The target is a co-chaperone DjlA N-terminal domain-containing protein from Bacillota.

Target sequence: MFLNMLNERESKDFLELALIAMNINGIIKESEKAVFQTYKMETGLQDYELVGKDYNQLVTVFQASTKKVKKAIIIELAGVLDADEEVDENERKWIEKLGIDWGFRNTEIRKMVRWVEDFNDLLKEGYEYINNR

Starting nanobody, numbered sequentially along its chain: QVQLVESGGGLVQAGGSLRLSCAASGRTDSIYSMGWFRQAPGKERDIVAAILVSDGKTYYADSVKGRFTISRDNAKNTVYLQMNSLKPEDTAVYYCNAVLRSRKGFTLSNSWGQGTQVTVSS

Backbone model:
Amino acid sequence: MFLNMLNERESKDFLELALIAMNINGIIKESEKAVFQTYKMETGLQDYELVGKDYNQLVTVFQASTKKVKKAIIIELAGVLDADEEVDENERKWIEKLGIDWGFRNTEIRKMVRWVEDFNDLLKEGYEYINNR
Amino acid sequence: QVQLVESGGGLVQAGGSLRLSCAASGRTDSIYSMGWFRQAPGKERDIVAAILVSDGKTYYADSVKGRFTISRDNAKNTVYLQMNSLKPEDTAVYYCNAVLRSRKGFTLSNSWGQGTQVTVSS
């Protein structure tokens, strides 16, 4: 669980950024509300109302955050984008652009995204062993 | 792949109480949070209450705070909504929701119940 590395301001801005990421995936409004409320509860921001900050505002405000916080955000967003067990090319390009805008090398971003995908693949295999036999 | 089945809806007079239940089955170990949403005629489906599985932290919409209580029976993978002091404006179809994630939290999906009607008469 990496969201606990974020302070309150960073957690609010993470929720704003996650909204943008989920809209890339075409997530329906009701499911979007459920996922956001779950993130709010995990971060202790149960009552936070989204402001609707744009991508460039969010990239800029996170420049003051630590490299560790930015990595945690990239990993958590990669998990959001891997929601259907696949990250498509457009989703991959989006998170790579975010990481590049924060000063990471493309190879670092690709390793983090791949780690999330591999982790989710291993979890899926584990559930298949438990559920199929 | 989680199936959700609601029960407990019905007709009640204003000031009365109802208790909704939502039983989860299937891959219930993937449930990260459970909650209740409602949709009144001509309106969008909005959150009513939610509970986080890991530590039991709760959320309530302002319109129901102090009147509704969400709880979860971990052993039965069942969430309840105790609705007290019901008002006509609480009339809606109530939907159970589960947000599904591994404990490490890298993919999220939703499962929704079919809905149960709650009607509060004046």
């Amino acid at each position: 669980m990496f969201l606990n590395m974020l302070n309150e301001r960073e957690s609010k801005d993470f929720l704003e950024l996650a909204l943008i990421a989920m809209n890339i995936n075409g997530i329906i409004k009701e499911s979007e509300k459920a996922v956001f409320q779950t993130y709010k509860m995990e971060t202790g921001l149960q009552d936070y109302e989204l402001v609707g900050k744009d991508y460039n505002q969010l990239v800029t405000v996170f420049q003051a955050s630590t490299k560790k916080v930015k990595k945690a955000i990239i990993i958590e967003l990669a998990g959001v984008l891997d929601a259907d067990e696949e990250v498509d090319e457009n989703e991959r390009k989006w998170i790579e652009k975010l990481g590049i805008d924060w000063g990471f090398r493309n190879t670092e971003i690709r390793k983090m995204v791949r780690w999330v995908e591999d982790f989710n693949d291993l979890l899926k295999e584990g559930y298949e062993y438990i559920n199929n036999r | 792949q989680v199936q959700l089945v609601e029960s407990g809806g019905g007709l009640v007079q204003a000031g009365g109480s109802l208790r909704l239940s939502c039983a989860a089955s299937g891959r219930t170990d993937s449930i990260y949070s459970m909650g209740w949403f409602r949709q009144a005629p001509g309106k969008e489906r909005d959150i009513v209450a939610a509970i986080l599985v890991s530590d039991g932290k709760t959320y309530y919409a302002d319109s129901v705070k102090g009147r509704f209580t969400i709880s979860r029976d971990n052993a039965k993978n069942t969430v309840y909504l105790q609705m007290n002091s019901l008002k006509p404006e609480d009339t809606a179809v109530y939907y159970c929701n589960a947000v599904l994630r591994s404990r490490k939290g890298f993919t999220l999906s939703n499962s929704w119940g079919q809905g149960t009607q709650v009607t509060v008469s004046s």

Every structure and binding outcome here comes from prediction, and none has been measured.

Problem. How does R27->F/Y59->Q, in the binder's CDR1 and CDR2, compare with the starting design?

Solution. Predicted binding is about the same. F27 keeps the arginine's contact with target Y127 and also reaches I130. Q59 covers target Q37, M41 and Q46 as the tyrosine did, adding a hydrogen bond to the Q46 backbone. These additions bring no clear benefit, so the starting design remains the current lead.

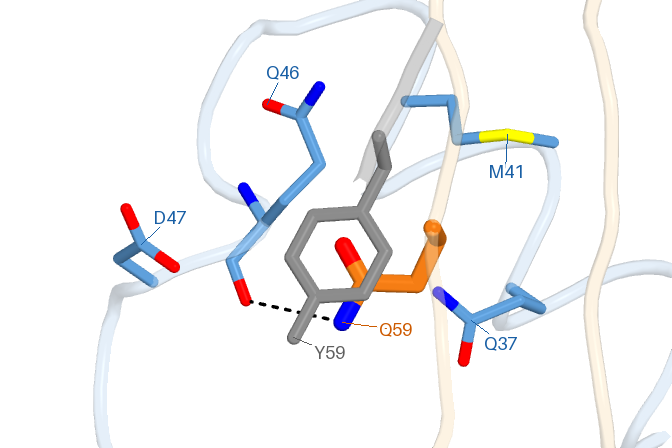
Y59->Q is shown with the old side chain in gray, the new one in orange, and target Q37, M41, Q46 and D47 in blue. Throughout, dashed lines are the polar contacts of just the one model drawn; the description keeps to bonds found in a majority of the models.

Problem. What follows from S33->G/K57->G, in CDR1 and CDR2?

Solution. The pair is predicted to diminish binding and is dropped. Binder S33 hydrogen-bonds to target T38, and K57 to the backbone of target M41. Glycine removes both side chains and makes the backbone more flexible. Either mutation could be responsible, and the variant has no reliable pose to inspect.

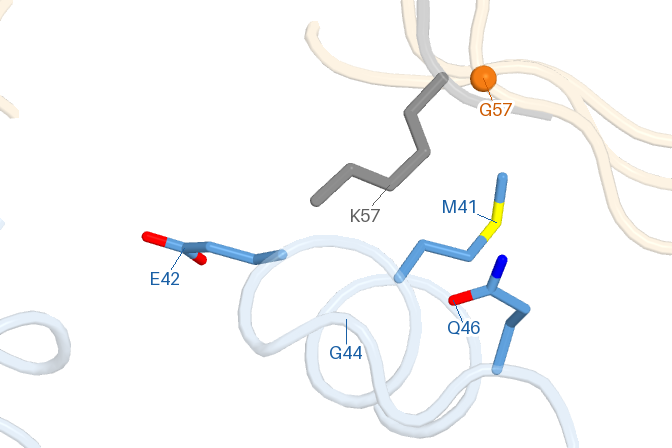
K57->G is shown with target M41, E42, G44 and Q46.

Problem. How does CDR3 respond to R101->M/L108->R?

Solution. This variant is predicted to bind more weakly than the current lead, which stays. Methionine cannot make R101's salt bridge with target E42, while arginine puts a charge where L108 rests against target V35 and Y39. Both are plausible costs, though the new pose is too uncertain to confirm either.

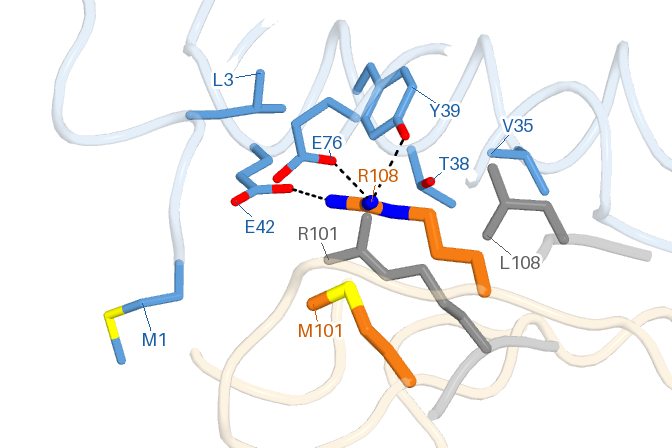
R101->M/L108->R is shown among target residues including V35, Y39, E42 and E76.

Problem. What does R27->K/S33->T/L108->A do across CDR1 and CDR3?

Solution. It leaves predicted binding roughly level and is not kept. K27 still meets target Y127, and T33 preserves the hydroxyl that bonds to target T38. The shorter A108 retains target V35 but loses Y39. Elsewhere, binder T107 picks up target V116 while L52 leaves M41. In this combination, a small nonpolar residue appears adequate at 108.

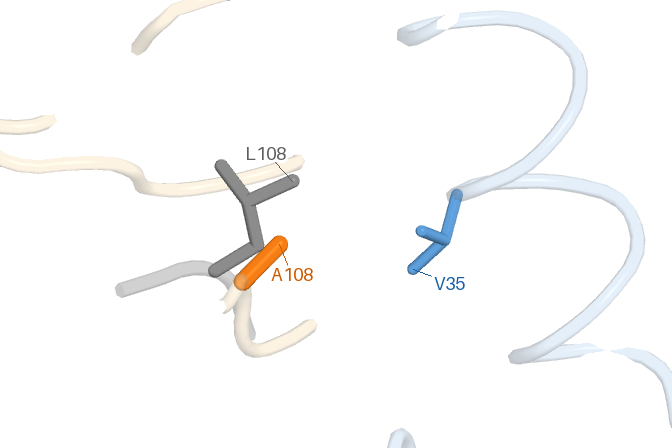
L108->A is shown beside target V35, with the old binder overlaid on the new pose.

Problem. What is the effect of S33->H alone in CDR1?

Solution. Histidine is predicted to diminish binding, so serine stays. No dependable pose emerges. Serine and threonine both offer target T38 a hydroxyl close to the backbone, and a rigid imidazole ring may fit poorly against that helix.

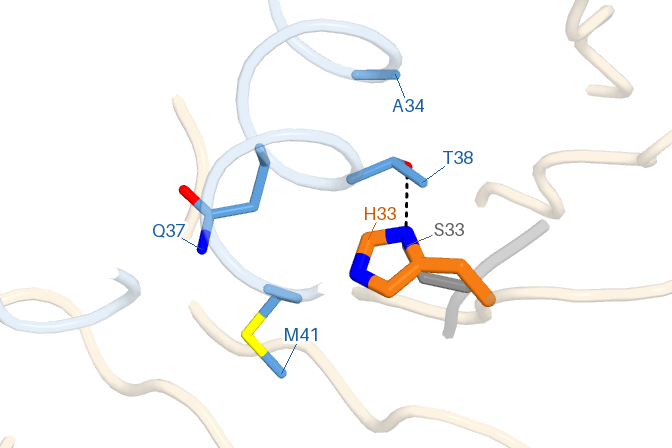
S33->H is shown with target A34, Q37, T38 and M41.

Problem. How does R27->M, also in CDR1, fare on its own?

Solution. Predicted binding hardly moves, and the current lead stands. Methionine lies against target Y127, as arginine, phenylalanine and lysine do, suggesting that this contact needs no particular charge. Binder R45 gains a salt bridge with target E30 and N110 a backbone hydrogen bond with D84, while F106 loses I75.

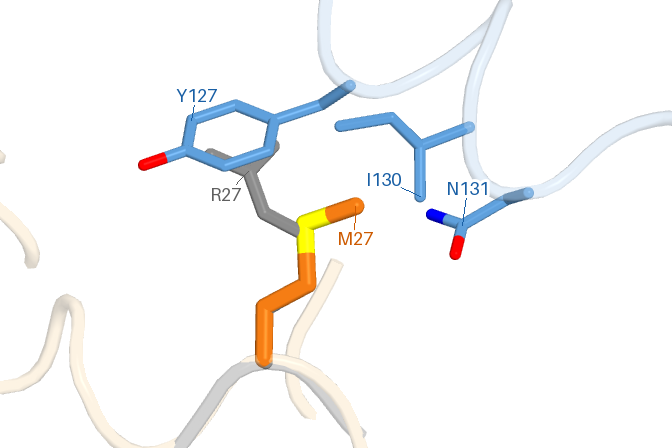
R27->M is shown near target Y127, I130 and N131, with the old binder superimposed on the new pose.

Problem. What happens with L52->Y/K57->R in CDR2, combined with T107->N in CDR3?

Solution. The variant is predicted to bind far more weakly and is discarded. In the current lead, L52 and K57 both engage target M41, while T107 touches A83 and N120. Larger residues might crowd M41, or asparagine might serve poorly where threonine offers a methyl group. Without a trustworthy pose, the cause stays open.

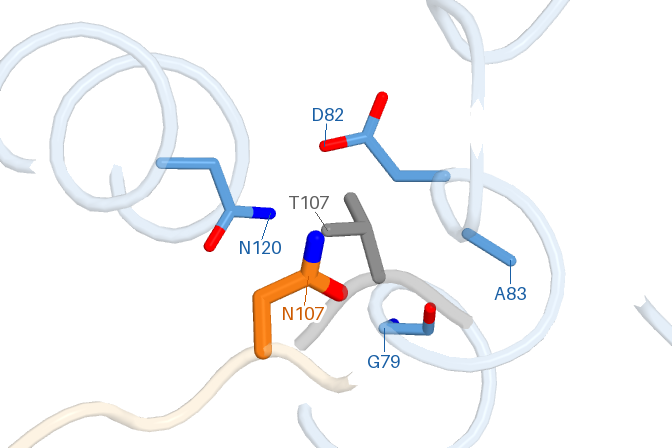
T107->N is shown with target G79, D82, A83 and N120.

Problem. What comes of placing valines in CDR2 and CDR3 with A50->V/N110->V?

Solution. The pair is predicted to boost binding and becomes the current lead. V50 keeps alanine's contact with target M41 and adds Q37. V110 keeps asparagine's contact with target S31 and adds A34. Both lie along the same target helix, where better nonpolar coverage may help, though neither can take the credit alone.

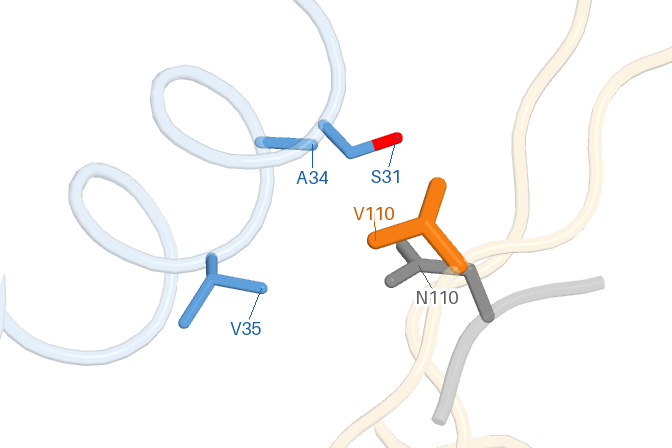
N110->V is shown with target S31, A34 and V35.

Problem. How does R27->M in CDR1 perform alongside F106->P/T107->W in CDR3?

Solution. This variant is predicted to bind more tightly, and all its mutations carry forward. M27 touches target Y127, which R27 no longer holds steadily in the preceding lead. P106 gives up phenylalanine's contact with target G79 and its backbone bond to V80, but stays on W115 and F119 and adds V116.

Where T107 touched target D82 and A83, W107 spreads over V35, T38, Y39, G79 and V80, hydrogen-bonding to Y39 and, through backbone, to N120. Binder S33 loses its packing against T38. Since R27->M was neutral earlier, the CDR3 pair is the likelier source of the gain, perhaps by filling the largely nonpolar space between target helices.

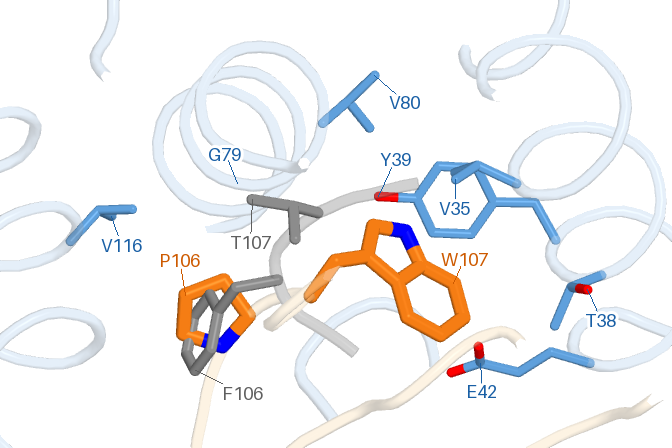
F106->P/T107->W is shown among target residues including V35, Y39, V80 and V116.

Problem. What results from Y32->S/Y59->S/L108->I, one mutation in each CDR?

Solution. Together they are predicted to boost binding, giving a new current lead. S32 trades tyrosine's packing on target T38 and E42 for a hydrogen bond to E42. S59 stays against target M41 and now hydrogen-bonds to Q37. Position 108 shifts from target L123 to V35, V80 and A83, a nonpolar patch suited to isoleucine. Binder S33 and V99 also close onto T38, possibly using room vacated by Y32.

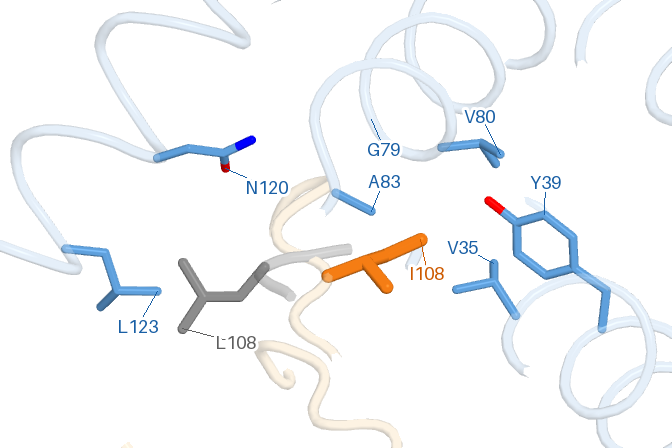
L108->I is shown among target residues including V35, V80, A83 and L123.

Problem. Where does S32->G/L52->V/S109->K, again spanning the CDRs, leave the design?

Solution. Weaker binding is predicted, so the current lead is retained. G32 loses the hydrogen bond to target E42, V52 reaches M41 but no longer E42, and binder S33 loses packing on T38. K109, replacing a serine with no stable contact, forms a salt bridge with target D82 and hydrogen bonds to the D82 and A83 backbone. The losses around E42 and T38 may outweigh these additions.

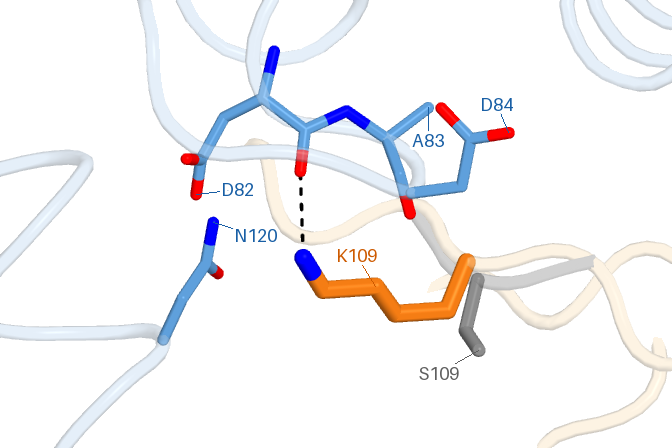
S109->K is shown with target D82, A83, D84 and N120.

Problem. What is the result of S33->K/S59->T in CDR1 and CDR2?

Solution. The mutations are predicted to diminish binding sharply and are rejected. They alter the serines that hydrogen-bond to target T38 and Q37. Threonine retains a hydroxyl, so a lysine charge pressed against the target helix is the stronger suspect, but there is no credible pose to check.

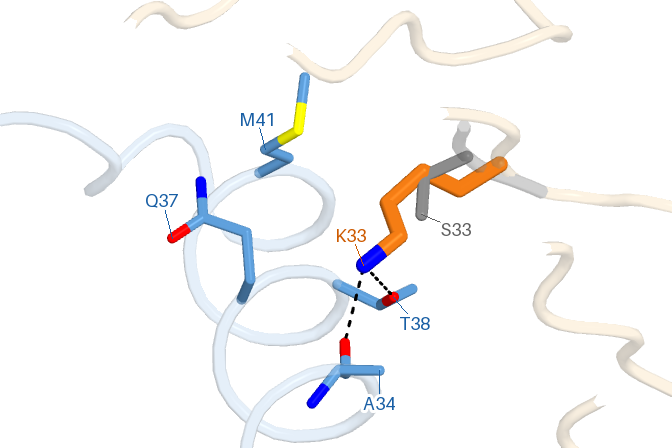
S33->K is shown with target A34, Q37, T38 and M41.

Problem. What does S59->Y do by restoring the original CDR2 residue?

Solution. It makes little difference to predicted binding, and S59 stays. Tyrosine lies against target Q37 and M41 without serine's hydrogen bond to Q37. Either arrangement seems to serve, which suggests that the earlier gain owed more to Y32->S, L108->I or both.

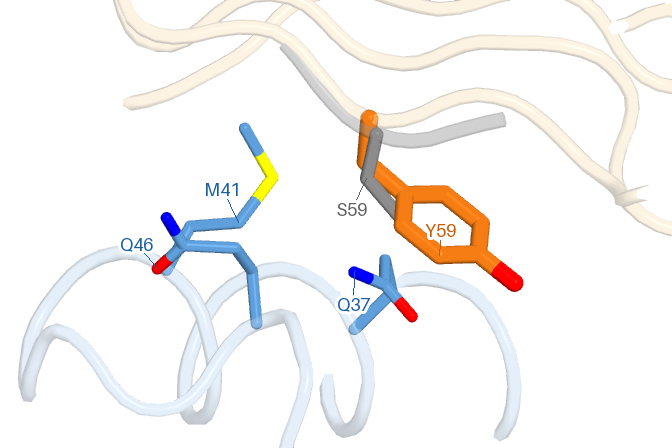
S59->Y is shown with target Q37, M41 and Q46.

Problem. How does S33->M in CDR1 compare with the current lead?

Solution. The two are predicted to bind similarly, so the mutation is not adopted. M33 gives up the hydrogen bond to target T38 but lies across both Q37 and T38. Binder S30 gains a hydrogen bond to target Y127, and V110 a contact with A34. Size alone therefore seems not to govern position 33, where a flexible, uncharged chain can apparently replace the hydroxyl.

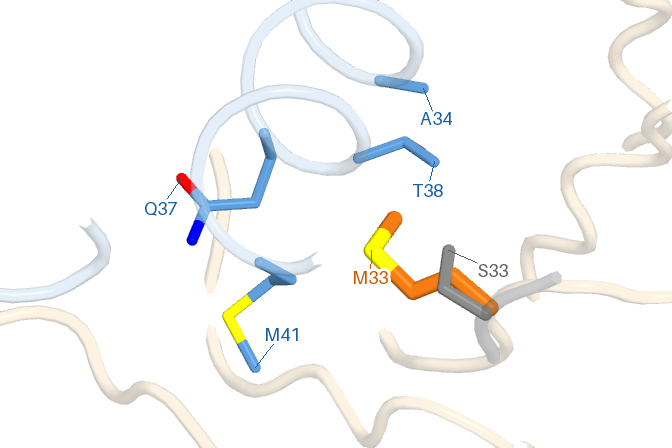
S33->M is shown with target A34, Q37, T38 and M41.

Problem. What happens when K57->H in CDR2 joins R103->G/G105->K in CDR3?

Solution. The variant is predicted to bind more weakly and is set aside. H57 packs and hydrogen-bonds with target Q46, which lysine only grazes. G103 preserves the backbone bond to target M1, K105 settles against F119 where glycine had only faint contact, and binder P106 exchanges V116 for F2. These contacts do not explain the decline, although moving a glycine could alter the loop's preferred shape.

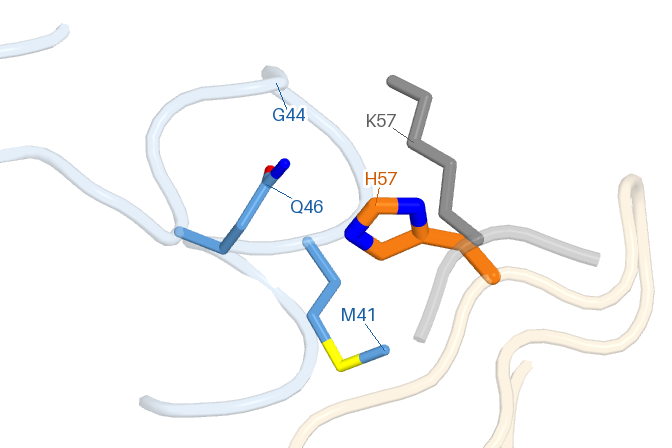
K57->H is shown with target M41, G44 and Q46.

Problem. What is the effect of V50->A/T58->N within CDR2?

Solution. Tighter binding is predicted, making this the current lead. The restored A50 keeps target M41 and releases Q37. N58, like threonine, only brushes target M41 and Q46, and binder S59 loses M41. The contacts offer no clear reason for the gain, but valine at 50 evidently is not required.

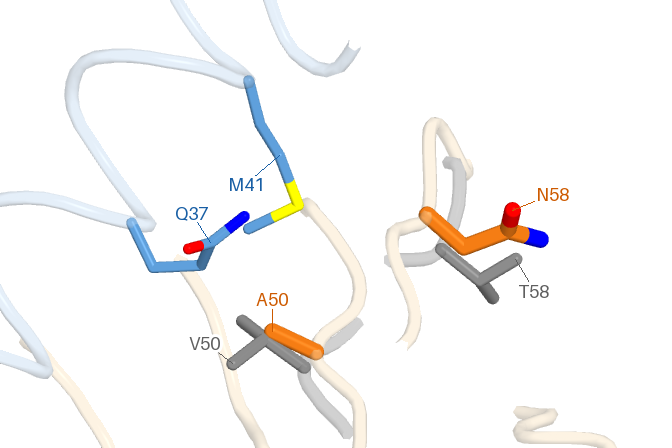
V50->A/T58->N is shown with target Q37 and M41.

Problem. How does K104->P in CDR3 change the design?

Solution. Proline is predicted to boost binding and carries forward. Lysine only skims target M1 and F119, and proline is similarly peripheral, also brushing F2. Binder R103 loses its backbone bond to target M1, P106 loses I75, and I108 loses Y39. With no substantial new contact, the benefit may come from proline restricting the loop to a favorable shape.

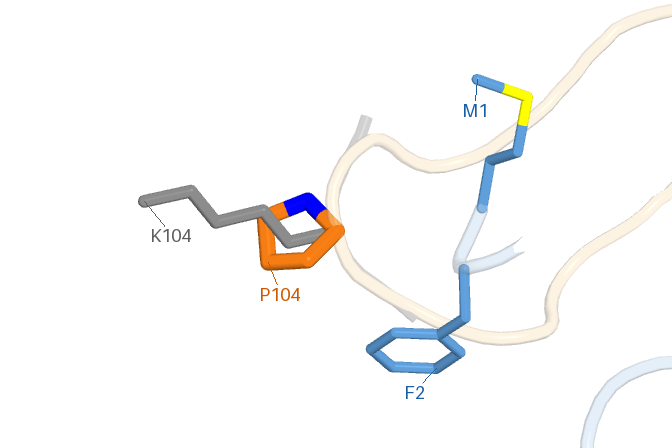
K104->P is shown with target M1 and F2.

Problem. What follows from K57->Y/V99->E, in CDR2 and CDR3?

Solution. This pair is predicted to diminish binding, and the current lead is kept. Position 57 moves from target G44 to M41. V99 rests on target A34 and T38, whereas E99 lies against V35 and T38, hydrogen-bonding to the latter. Binder S30 and W107 gain contacts with target Y127, and S59 regains M41. However, S32 loses its bond to E42, R101 its packing on E42, and S33 its packing on T38. A negative charge near acidic E42 may unsettle this region, though Y57 could contribute.

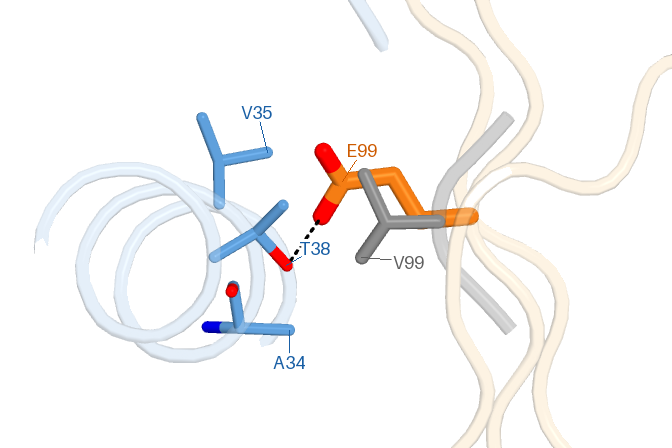
V99->E is shown with target A34, V35 and T38.

The best design overall is the lead obtained with K104->P. It is predicted to bind far more tightly than the start, with a confidently modelled interface, and carries R27->M/Y32->S/T58->N/Y59->S/K104->P/F106->P/T107->W/L108->I/N110->V.

Final sequence: QVQLVESGGGLVQAGGSLRLSCAASGMTDSISSMGWFRQAPGKERDIVAAILVSDGKNSYADSVKGRFTISRDNAKNTVYLQMNSLKPEDTAVYYCNAVLRSRPGPWISVSWGQGTQVTVSS

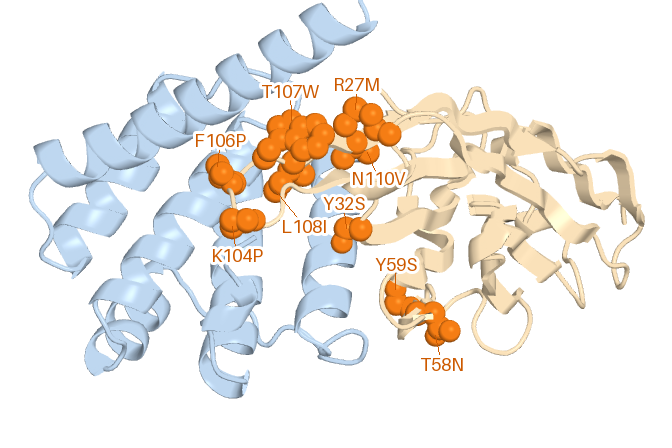
The final complex is shown with the target in pale blue, the binder in pale orange, and side chains that differ from the start as orange spheres.

The predictions favor a binder that follows the target helix from E30 to E42. The unchanged framework holds one end, with binder E44 and D46 pairing with target K33, R45 with E30, and F37, I47 and W112 lying along the helix. At the other end, target E42 takes a hydrogen bond from binder S32 and salt bridges from R101 and R103. In between, the favored side chains are uncharged: serine, threonine or methionine at binder 33, valine at 99 and 110, and alanine at 50 with leucine at 52 against target M41.

CDR3 is favored with proline at 104 and largely nonpolar residues at 106 to 108. In the final model, P106 meets target W115, V116 and F119, W107 has shifted onto F119, N120 and L123, and I108 covers V35, V80 and A83. Binder positions 27 and 59 accept varied side chains.

The predictions disfavor histidine at 33. With less certainty, because these mutations came in combinations, they also argue against glycine at 32 or 33, charges at 33, 99 or 108, replacing L52 or K57, and giving up the hold on target E42.